# Antibody Fv design against a Sulfolobaceae ubiquitin

An arginine on a short helix is the most distinctive residue of this site on ubiquitin from Sulfolobaceae. The binder was an antibody Fv, numbered here sequentially along each chain. All structures and binding effects below were computed, and however plausible, none was measured.

Target: MVKIVFEGPLSRQYGKSVEIYENSFYSIKAKLKDLGILNEKDEVKPGYIVLVGDKDIRLFTDDERVLFNNEIRVIPINHGG

Starting Fv: VH: EVKLEESGGGLVQPGGSMKLSCATSGFIDNDNDMDWVRQSPEKGLEWVAEINTEEFNYATYYAESVKGRFTISRDDSKRRVYLQMNTLRAEDTGIYYCTGVSNETHQLAYWGQGTLVTVSA VL: DVVMTQTPLSLPVSLGNQASISCRSSQSLLNSLGINNLHWYLQKPGQSPKLLIYKASNRASGVPDRFSGSGSGTDFTLKISRVEAEDLGVYFCSQSNGFELTFGSGTKLEIK

Here is the predicted structure of the unmutated complex.
Amino acid sequence: MVKIVFEGPLSRQYGKSVEIYENSFYSIKAKLKDLGILNEKDEVKPGYIVLVGDKDIRLFTDDERVLFNNEIRVIPINHGG
Amino acid sequence: EVKLEESGGGLVQPGGSMKLSCATSGFIDNDNDMDWVRQSPEKGLEWVAEINTEEFNYATYYAESVKGRFTISRDDSKRRVYLQMNTLRAEDTGIYYCTGVSNETHQLAYWGQGTLVTVSA
Amino acid sequence: DVVMTQTPLSLPVSLGNQASISCRSSQSLLNSLGINNLHWYLQKPGQSPKLLIYKASNRASGVPDRFSGSGSGTDFTLKISRVEAEDLGVYFCSQSNGFELTFGSGTKLEIK
């Protein structure tokens, strides 16, 4: 079971977290794409940072798995205006 | 029973500074994100800032119109939320509400009575 | 920013009659989880805003069932089936899909 945590204003939209019962990065990226946080090329959209523990999600390959104690954190970045 | 009470408003000149305080009570374990929302006749209701809980390292978020000039903070031991306002402009005039996010609805369900800030030469 | 447009701006109504208030957003508020991030607040005279309806159709705690919300995407409606004197005030819609919360300009409900 893997937990995706939504910080700040994002929690108004998604709640504080969602749980998924798969721990592969393929499944996590599919969920984040469904939520509109990743684009169709699996890139993090402008306005977000996605962390696995303290590391950027881009450091992980799709066949890797999230360790039990790590959370996926979605952090909104205030827009550049 | 949740209660929010703002203080610190008043008259200030453009370019001046002011610090608002919000006394909070009735929240369980300081586990609510807290926000400031302001209201003026010209612009209606405007969200100003949010501060998250200790679990989220007290992360802060600001409306673009106040970013760089306003700072939201909280002191959970004193059960207070603050808004430091610097470089005030006439368009910052309004009633400032301390608000709290419900963990059930995820919306601004708790509101204080507001404190008036007037920025005028 | 997501722009919220309310109509009418002023709504005179006789006590006991139905009232209907419209809110339109410049972008869809329906998220990928099937949730409409549209909310309604009432500000009674001399009071701060109070949450009435969240996520388009859910009544907040203590809100009478004569208040109902409906709609999806960009078009939303608040209905009051039998207006009472305590319902007077300004009704605001708001959205929580964008980074900044934004509010409509308000609809003032008045007794005719």

In the starting model, that arginine, target Arg12, formed salt bridges with heavy Asp35 and Glu50, while heavy Gln107 hydrogen-bonded to its backbone. CDR-H2 lay against target Val5 and Lys16, and CDR-L1 against target Tyr14 and Leu35. Each variant was made from the running best and compared with it.

1. Heavy Glu54Lys was predicted to bind about as well as the start and was not kept. Neither side chain at this CDR-H2 position held a steady contact, so the charge reversal probably had little to act on. New hydrogen bonds elsewhere, to target Glu7 and Asn78, brought no net benefit.

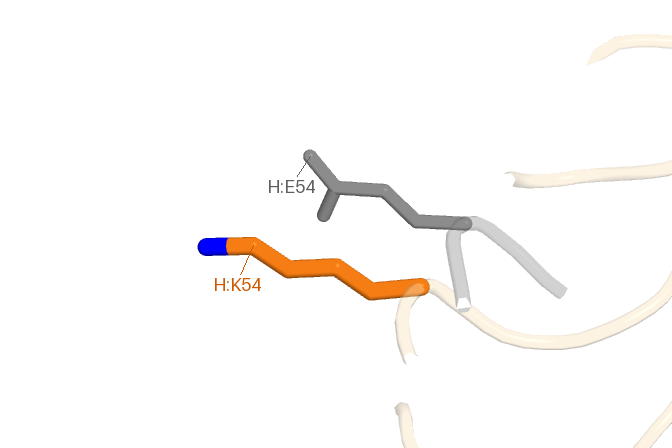
Heavy Glu54Lys, with the old side chain in gray and the new in orange; target residues, blue in these close-ups, are too distant to appear here. In every panel, a dashed line is a polar contact in that particular model; the text follows the consensus of the predictions, so the two can differ.

2. Heavy His106Tyr was neither favored nor disfavored by the calculation, and the start remained the running best. The CDR-H3 histidine had rested against target Arg12 and Gly15. The variant could not be placed reliably on the target, leaving the tyrosine's contacts unknown.

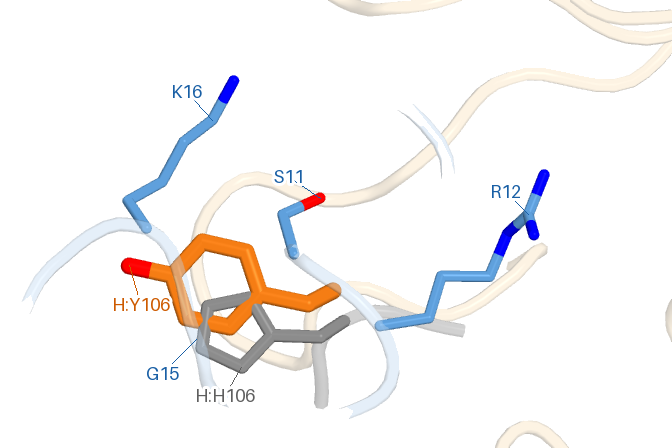
Heavy His106Tyr with target Ser11, Arg12, Gly15 and Lys16.

3. Heavy Asn52Leu was predicted to bind better and became the running best. The CDR-H2 asparagine had only grazed target Gly8, whereas leucine packed against both Gly8 and Glu7. Glycine leaves the backbone exposed, and a nonpolar side chain may cover it more effectively. Heavy Tyr61 also gained a hydrogen bond to target Glu7, although light Asn97 lost its bond to target Gln13.

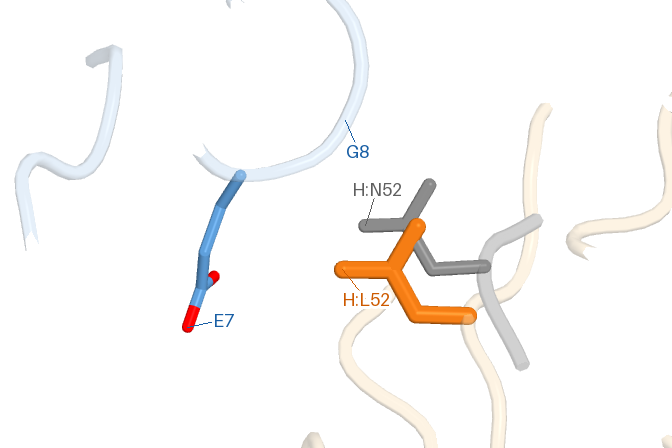
Heavy Asn52Leu beside target Glu7 and Gly8.

4. Heavy Asn57His left predicted binding essentially unchanged and was set aside. This CDR-H2 position made no lasting contact with either residue, which probably explains its tolerance of the ring.

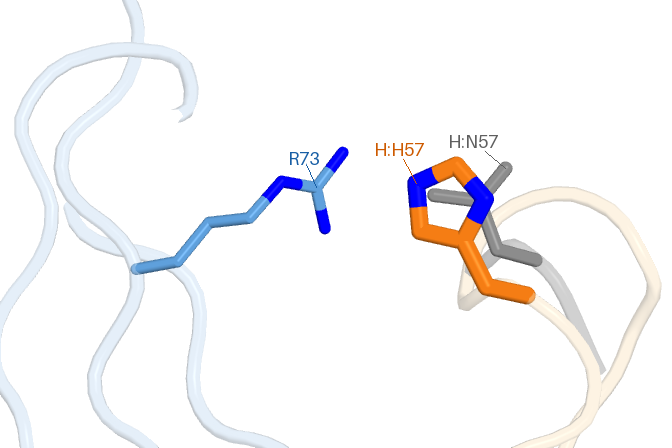
Heavy Asn57His with target Arg73.

5. Light Asn31Thr was disfavored by the calculation and dropped. The CDR-L1 asparagine had hydrogen-bonded to the backbone of target Gln13. Threonine is polar too, but shorter and branched near the main chain, so it may have been unable to reach. No dependable pose emerged to confirm this.

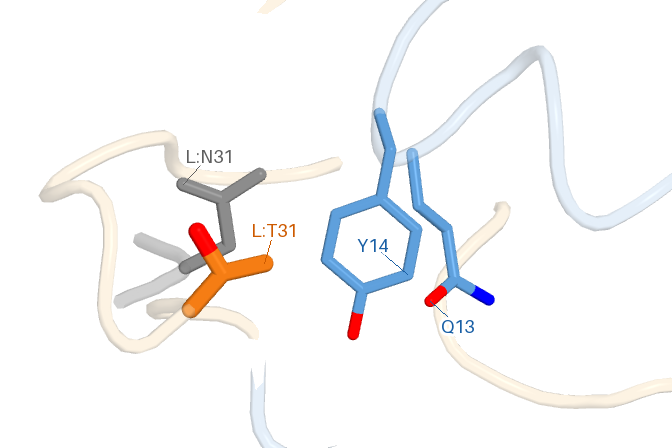
Light Asn31Thr near target Gln13 and Tyr14.

6. Heavy Phe56Lys was predicted to bind far better and joined heavy Leu52 in the running best. The CDR-H2 phenylalanine had lain against target Val5 and Glu7; lysine touched only Glu7. A positive charge plausibly suits that acidic neighbor, though no salt bridge was modelled. The framework's contacts also shifted, which may have contributed: heavy Tyr61 traded its hydrogen bond to target Glu7 for one to the backbone of target Pro76, and heavy Lys67 bonded to the backbone of target His79.

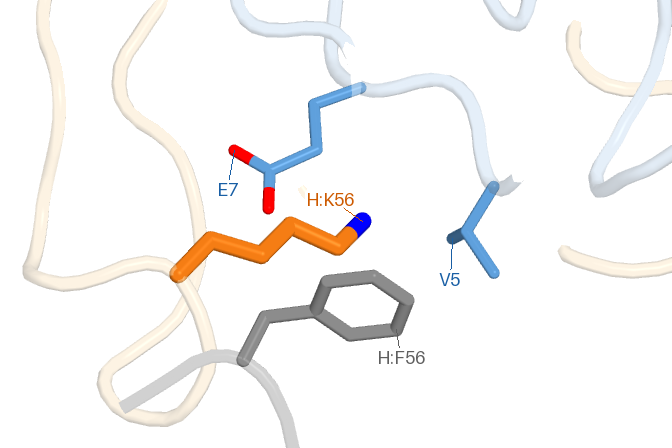
Heavy Phe56Lys with target Val5 and Glu7.

7. Light Asn31Phe was strongly disfavored by the calculation and was not carried forward. By now the asparagine both bonded to the backbone of target Gln13 and leaned on target Tyr14. Phenylalanine cannot make that bond and needs more room. Its pose was uncertain, as threonine's had been, but together the results suggested a need for the amide's particular shape.

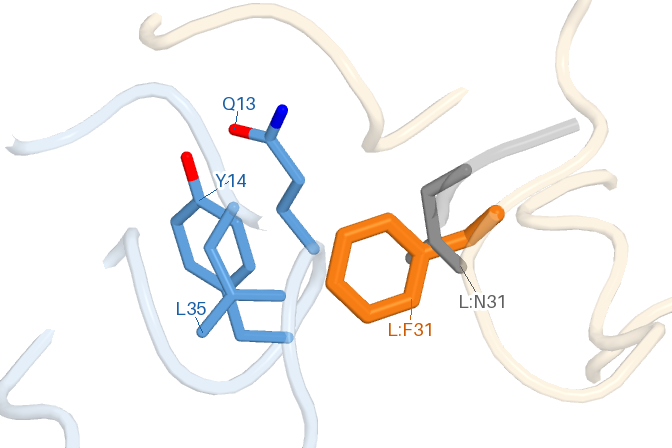
Light Asn31Phe with target Gln13, Tyr14 and Leu35.

8. Heavy Leu52Asp was predicted to bind much worse, so leucine stayed. Aspartate replaced the packing against target Gly8 with a hydrogen bond to its backbone, while heavy Tyr61 lost its hold on target Pro76 and Asn78. Shielding a carboxylate from water is costly, especially near the like charge of target Glu7, and the new bond probably did not repay that cost. Leucine had now outranked both polar residues here.

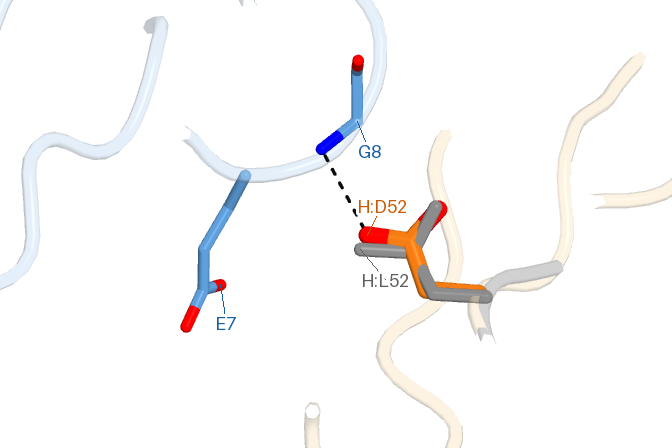
Heavy Leu52Asp beside target Glu7 and Gly8, with the old binder laid onto the new pose.

9. Light Asn37Ile was heavily disfavored by the calculation and discarded. The CDR-L1 asparagine had packed against target Gln13 and bonded to its backbone; isoleucine kept only the packing. Light Asn31 and Ile35 also lost contact with target Tyr14, and light Ser32 with target Asp34, suggesting that the new side chain disturbed the seating of the whole loop.

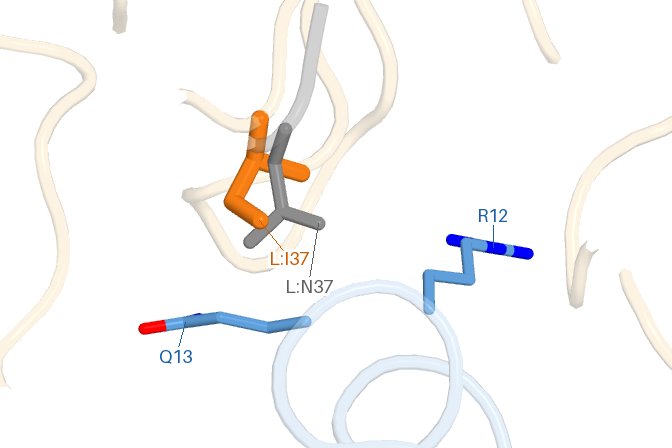
Light Asn37Ile with target Arg12 and Gln13.

10. Heavy His106Tyr, this time alongside heavy Leu52 and Lys56, was predicted to bind better and entered the running best. Histidine had touched target Gly15 and Lys16, while tyrosine lay against target Ser11 and Lys16. The larger ring may offer a better surface for the lysine's long hydrocarbon stem. The same mutation had made no difference in variant 2, so its value apparently depended on the CDR-H2 changes.

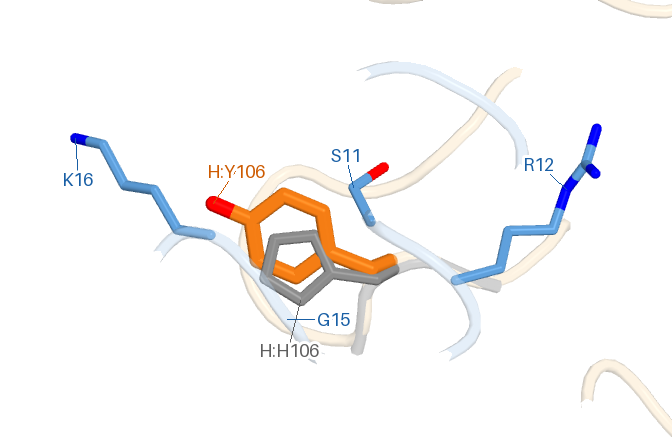
Heavy His106Tyr on the updated Fv, with target Ser11, Arg12, Gly15 and Lys16.

11. Heavy Thr105Ile made no appreciable difference to predicted binding and was left out. Although next to heavy Tyr106 in CDR-H3, neither residue engaged the target steadily, so the added hydrophobic surface seemingly had nothing to cover.

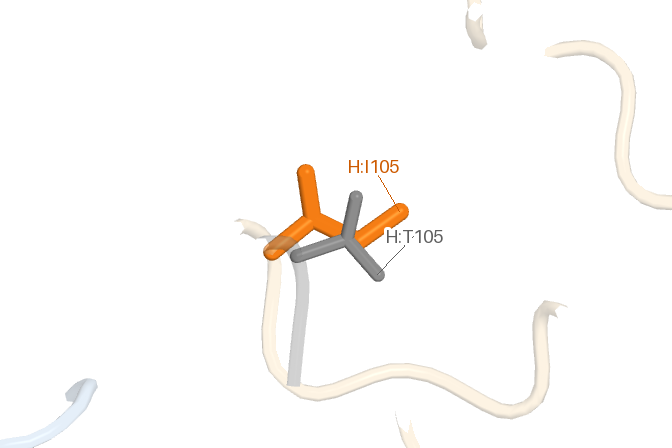
Heavy Thr105Ile, with no target residue close enough to draw.

12. Light Asn37Tyr was predicted to bind far worse, and asparagine was retained. The model could not settle on a pose, so what became of the packing and hydrogen bond at target Gln13 was unclear. Crowding by the large ring was a reasonable guess, consistent with the isoleucine result.

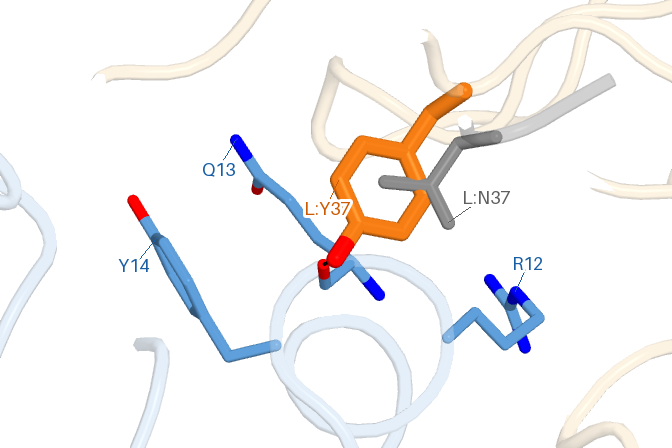
Light Asn37Tyr near target Arg12, Gln13 and Tyr14.

13. Light Asn37Val came out about level in the calculation, and the running best was unchanged. Like isoleucine, valine packed against target Gln13 without the backbone hydrogen bond, but the only loss elsewhere was between light Ile35 and target Tyr14. The bond therefore seemed dispensable, and size better explained the series: compact asparagine and valine fitted, while isoleucine and tyrosine apparently did not.

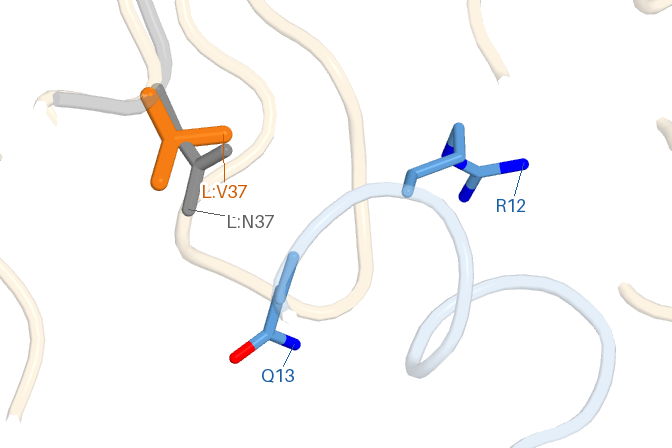
Light Asn37Val with target Arg12 and Gln13.

14. Heavy Asp31Asn was predicted to bind much as before and was not adopted. This CDR-H1 position had no stable contact before or after, so its charge probably mattered little to the target.

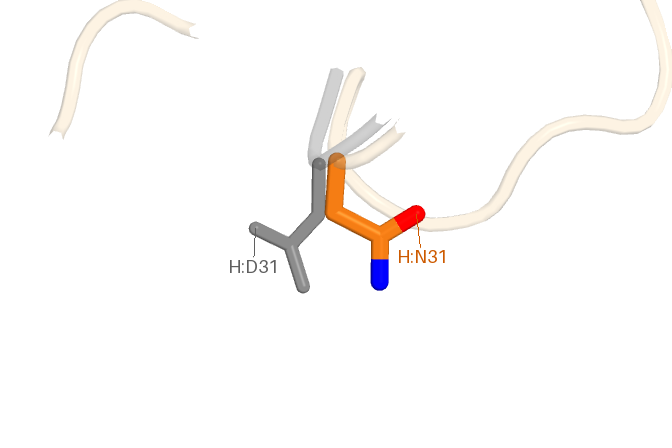
Heavy Asp31Asn, with no target residue within drawing range.

15. The calculation strongly disfavored light Ser96Gln, and serine stayed. The CDR-L3 serine had bonded to the backbone of target Arg12. Glutamine instead hydrogen-bonded to Arg12 itself and to the backbone of target Pro9, packing against both, while light Leu101 lost contact with Arg12. Despite its added contacts, the longer side chain may have intruded on an already well-fitted arginine pocket.

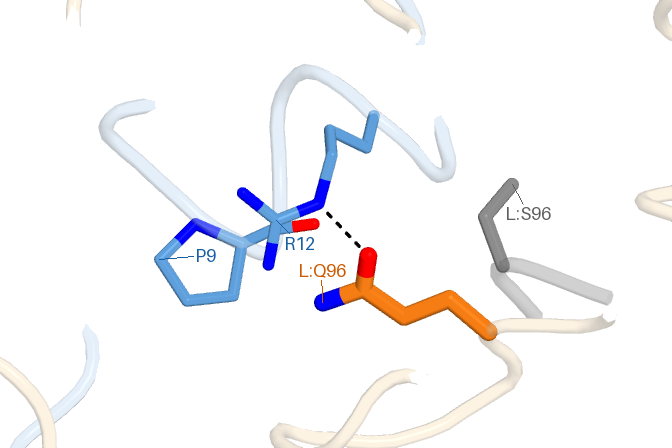
Light Ser96Gln with target Pro9 and Arg12.

16. Heavy Lys56Asn was predicted to bind much worse and was rejected. Lysine had lain along target Glu7, which the shorter, neutral asparagine scarcely reached. Heavy Tyr61 switched from the backbone of target Pro76 back to Glu7, and light Asn31 and Ile35 lost target Tyr14. Since phenylalanine had also ranked far below lysine, the gain in variant 6 probably came from lysine's charge and reach rather than simply from removing the ring.

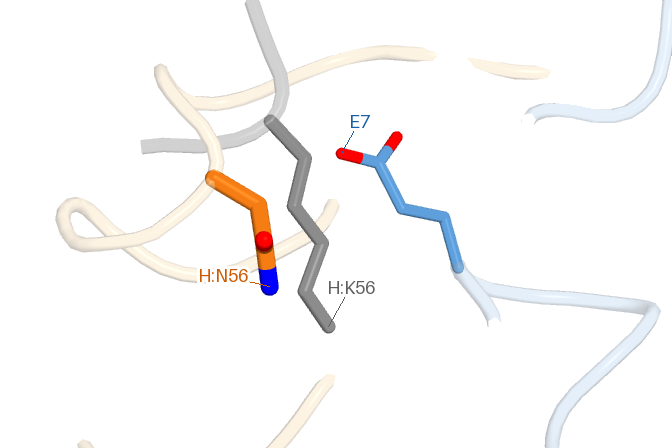
Heavy Lys56Asn beside target Glu7.

17. Heavy Asn103Asp was neutral in the calculation and was not kept. Neither residue at this CDR-H3 position stayed in contact with the target, and the added charge apparently found no partner. Heavy Tyr106 picked up a contact with target Gly15, to no evident benefit.

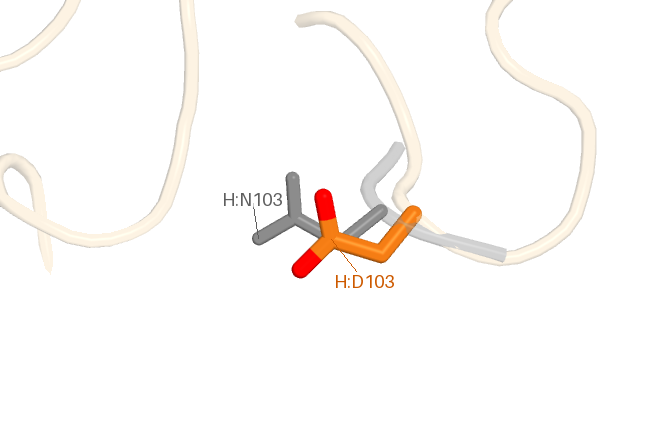
Heavy Asn103Asp, with no target residue near enough to show.

The overall best was variant 10, carrying heavy Asn52Leu + Phe56Lys + His106Tyr. It was predicted to bind far better than the start, with moderate confidence in the modelled interface.

Final Fv: VH: EVKLEESGGGLVQPGGSMKLSCATSGFIDNDNDMDWVRQSPEKGLEWVAEILTEEKNYATYYAESVKGRFTISRDDSKRRVYLQMNTLRAEDTGIYYCTGVSNETYQLAYWGQGTLVTVSA VL: DVVMTQTPLSLPVSLGNQASISCRSSQSLLNSLGINNLHWYLQKPGQSPKLLIYKASNRASGVPDRFSGSGSGTDFTLKISRVEAEDLGVYFCSQSNGFELTFGSGTKLEIK

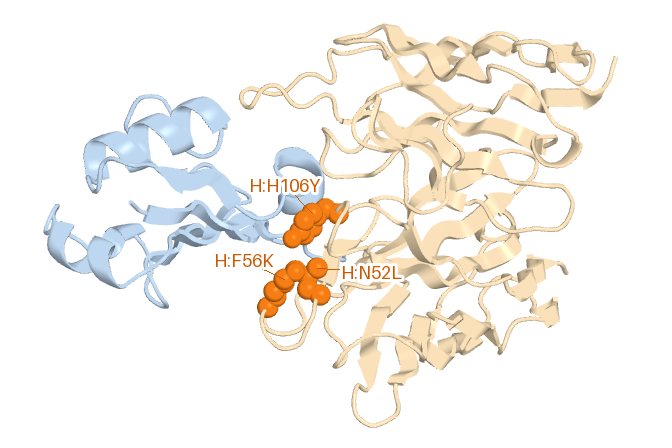
The final complex, with the target in pale blue, the binder in pale orange and the side chains that differ from the start as orange spheres.

For this target, the predictions favored an interface centered on its Arg12, held by acidic heavy Asp35 and Glu50, with heavy Gln107 and a small light Ser96 bonding to its backbone. Around that center they favored nonpolar leucine at heavy 52 over target Gly8, a long, positive lysine at heavy 56 beside target Glu7 and, with those in place, tyrosine at heavy 106 against target Ser11 and Lys16. Target Gln13 and Tyr14 were best served by asparagine at light 31 and a compact residue at light 37. Light Leu33 covered target Tyr14 and Leu35, and aromatic heavy Tyr61 and light Phe99 covered target Pro9, though these positions were never varied.

The calculations argued against aspartate at heavy 52, asparagine or phenylalanine at heavy 56, threonine or phenylalanine at light 31, and added bulk at light 37 or 96. Mutations at positions without steady target contact offered no predicted gain, and a new hydrogen bond was no assurance of one.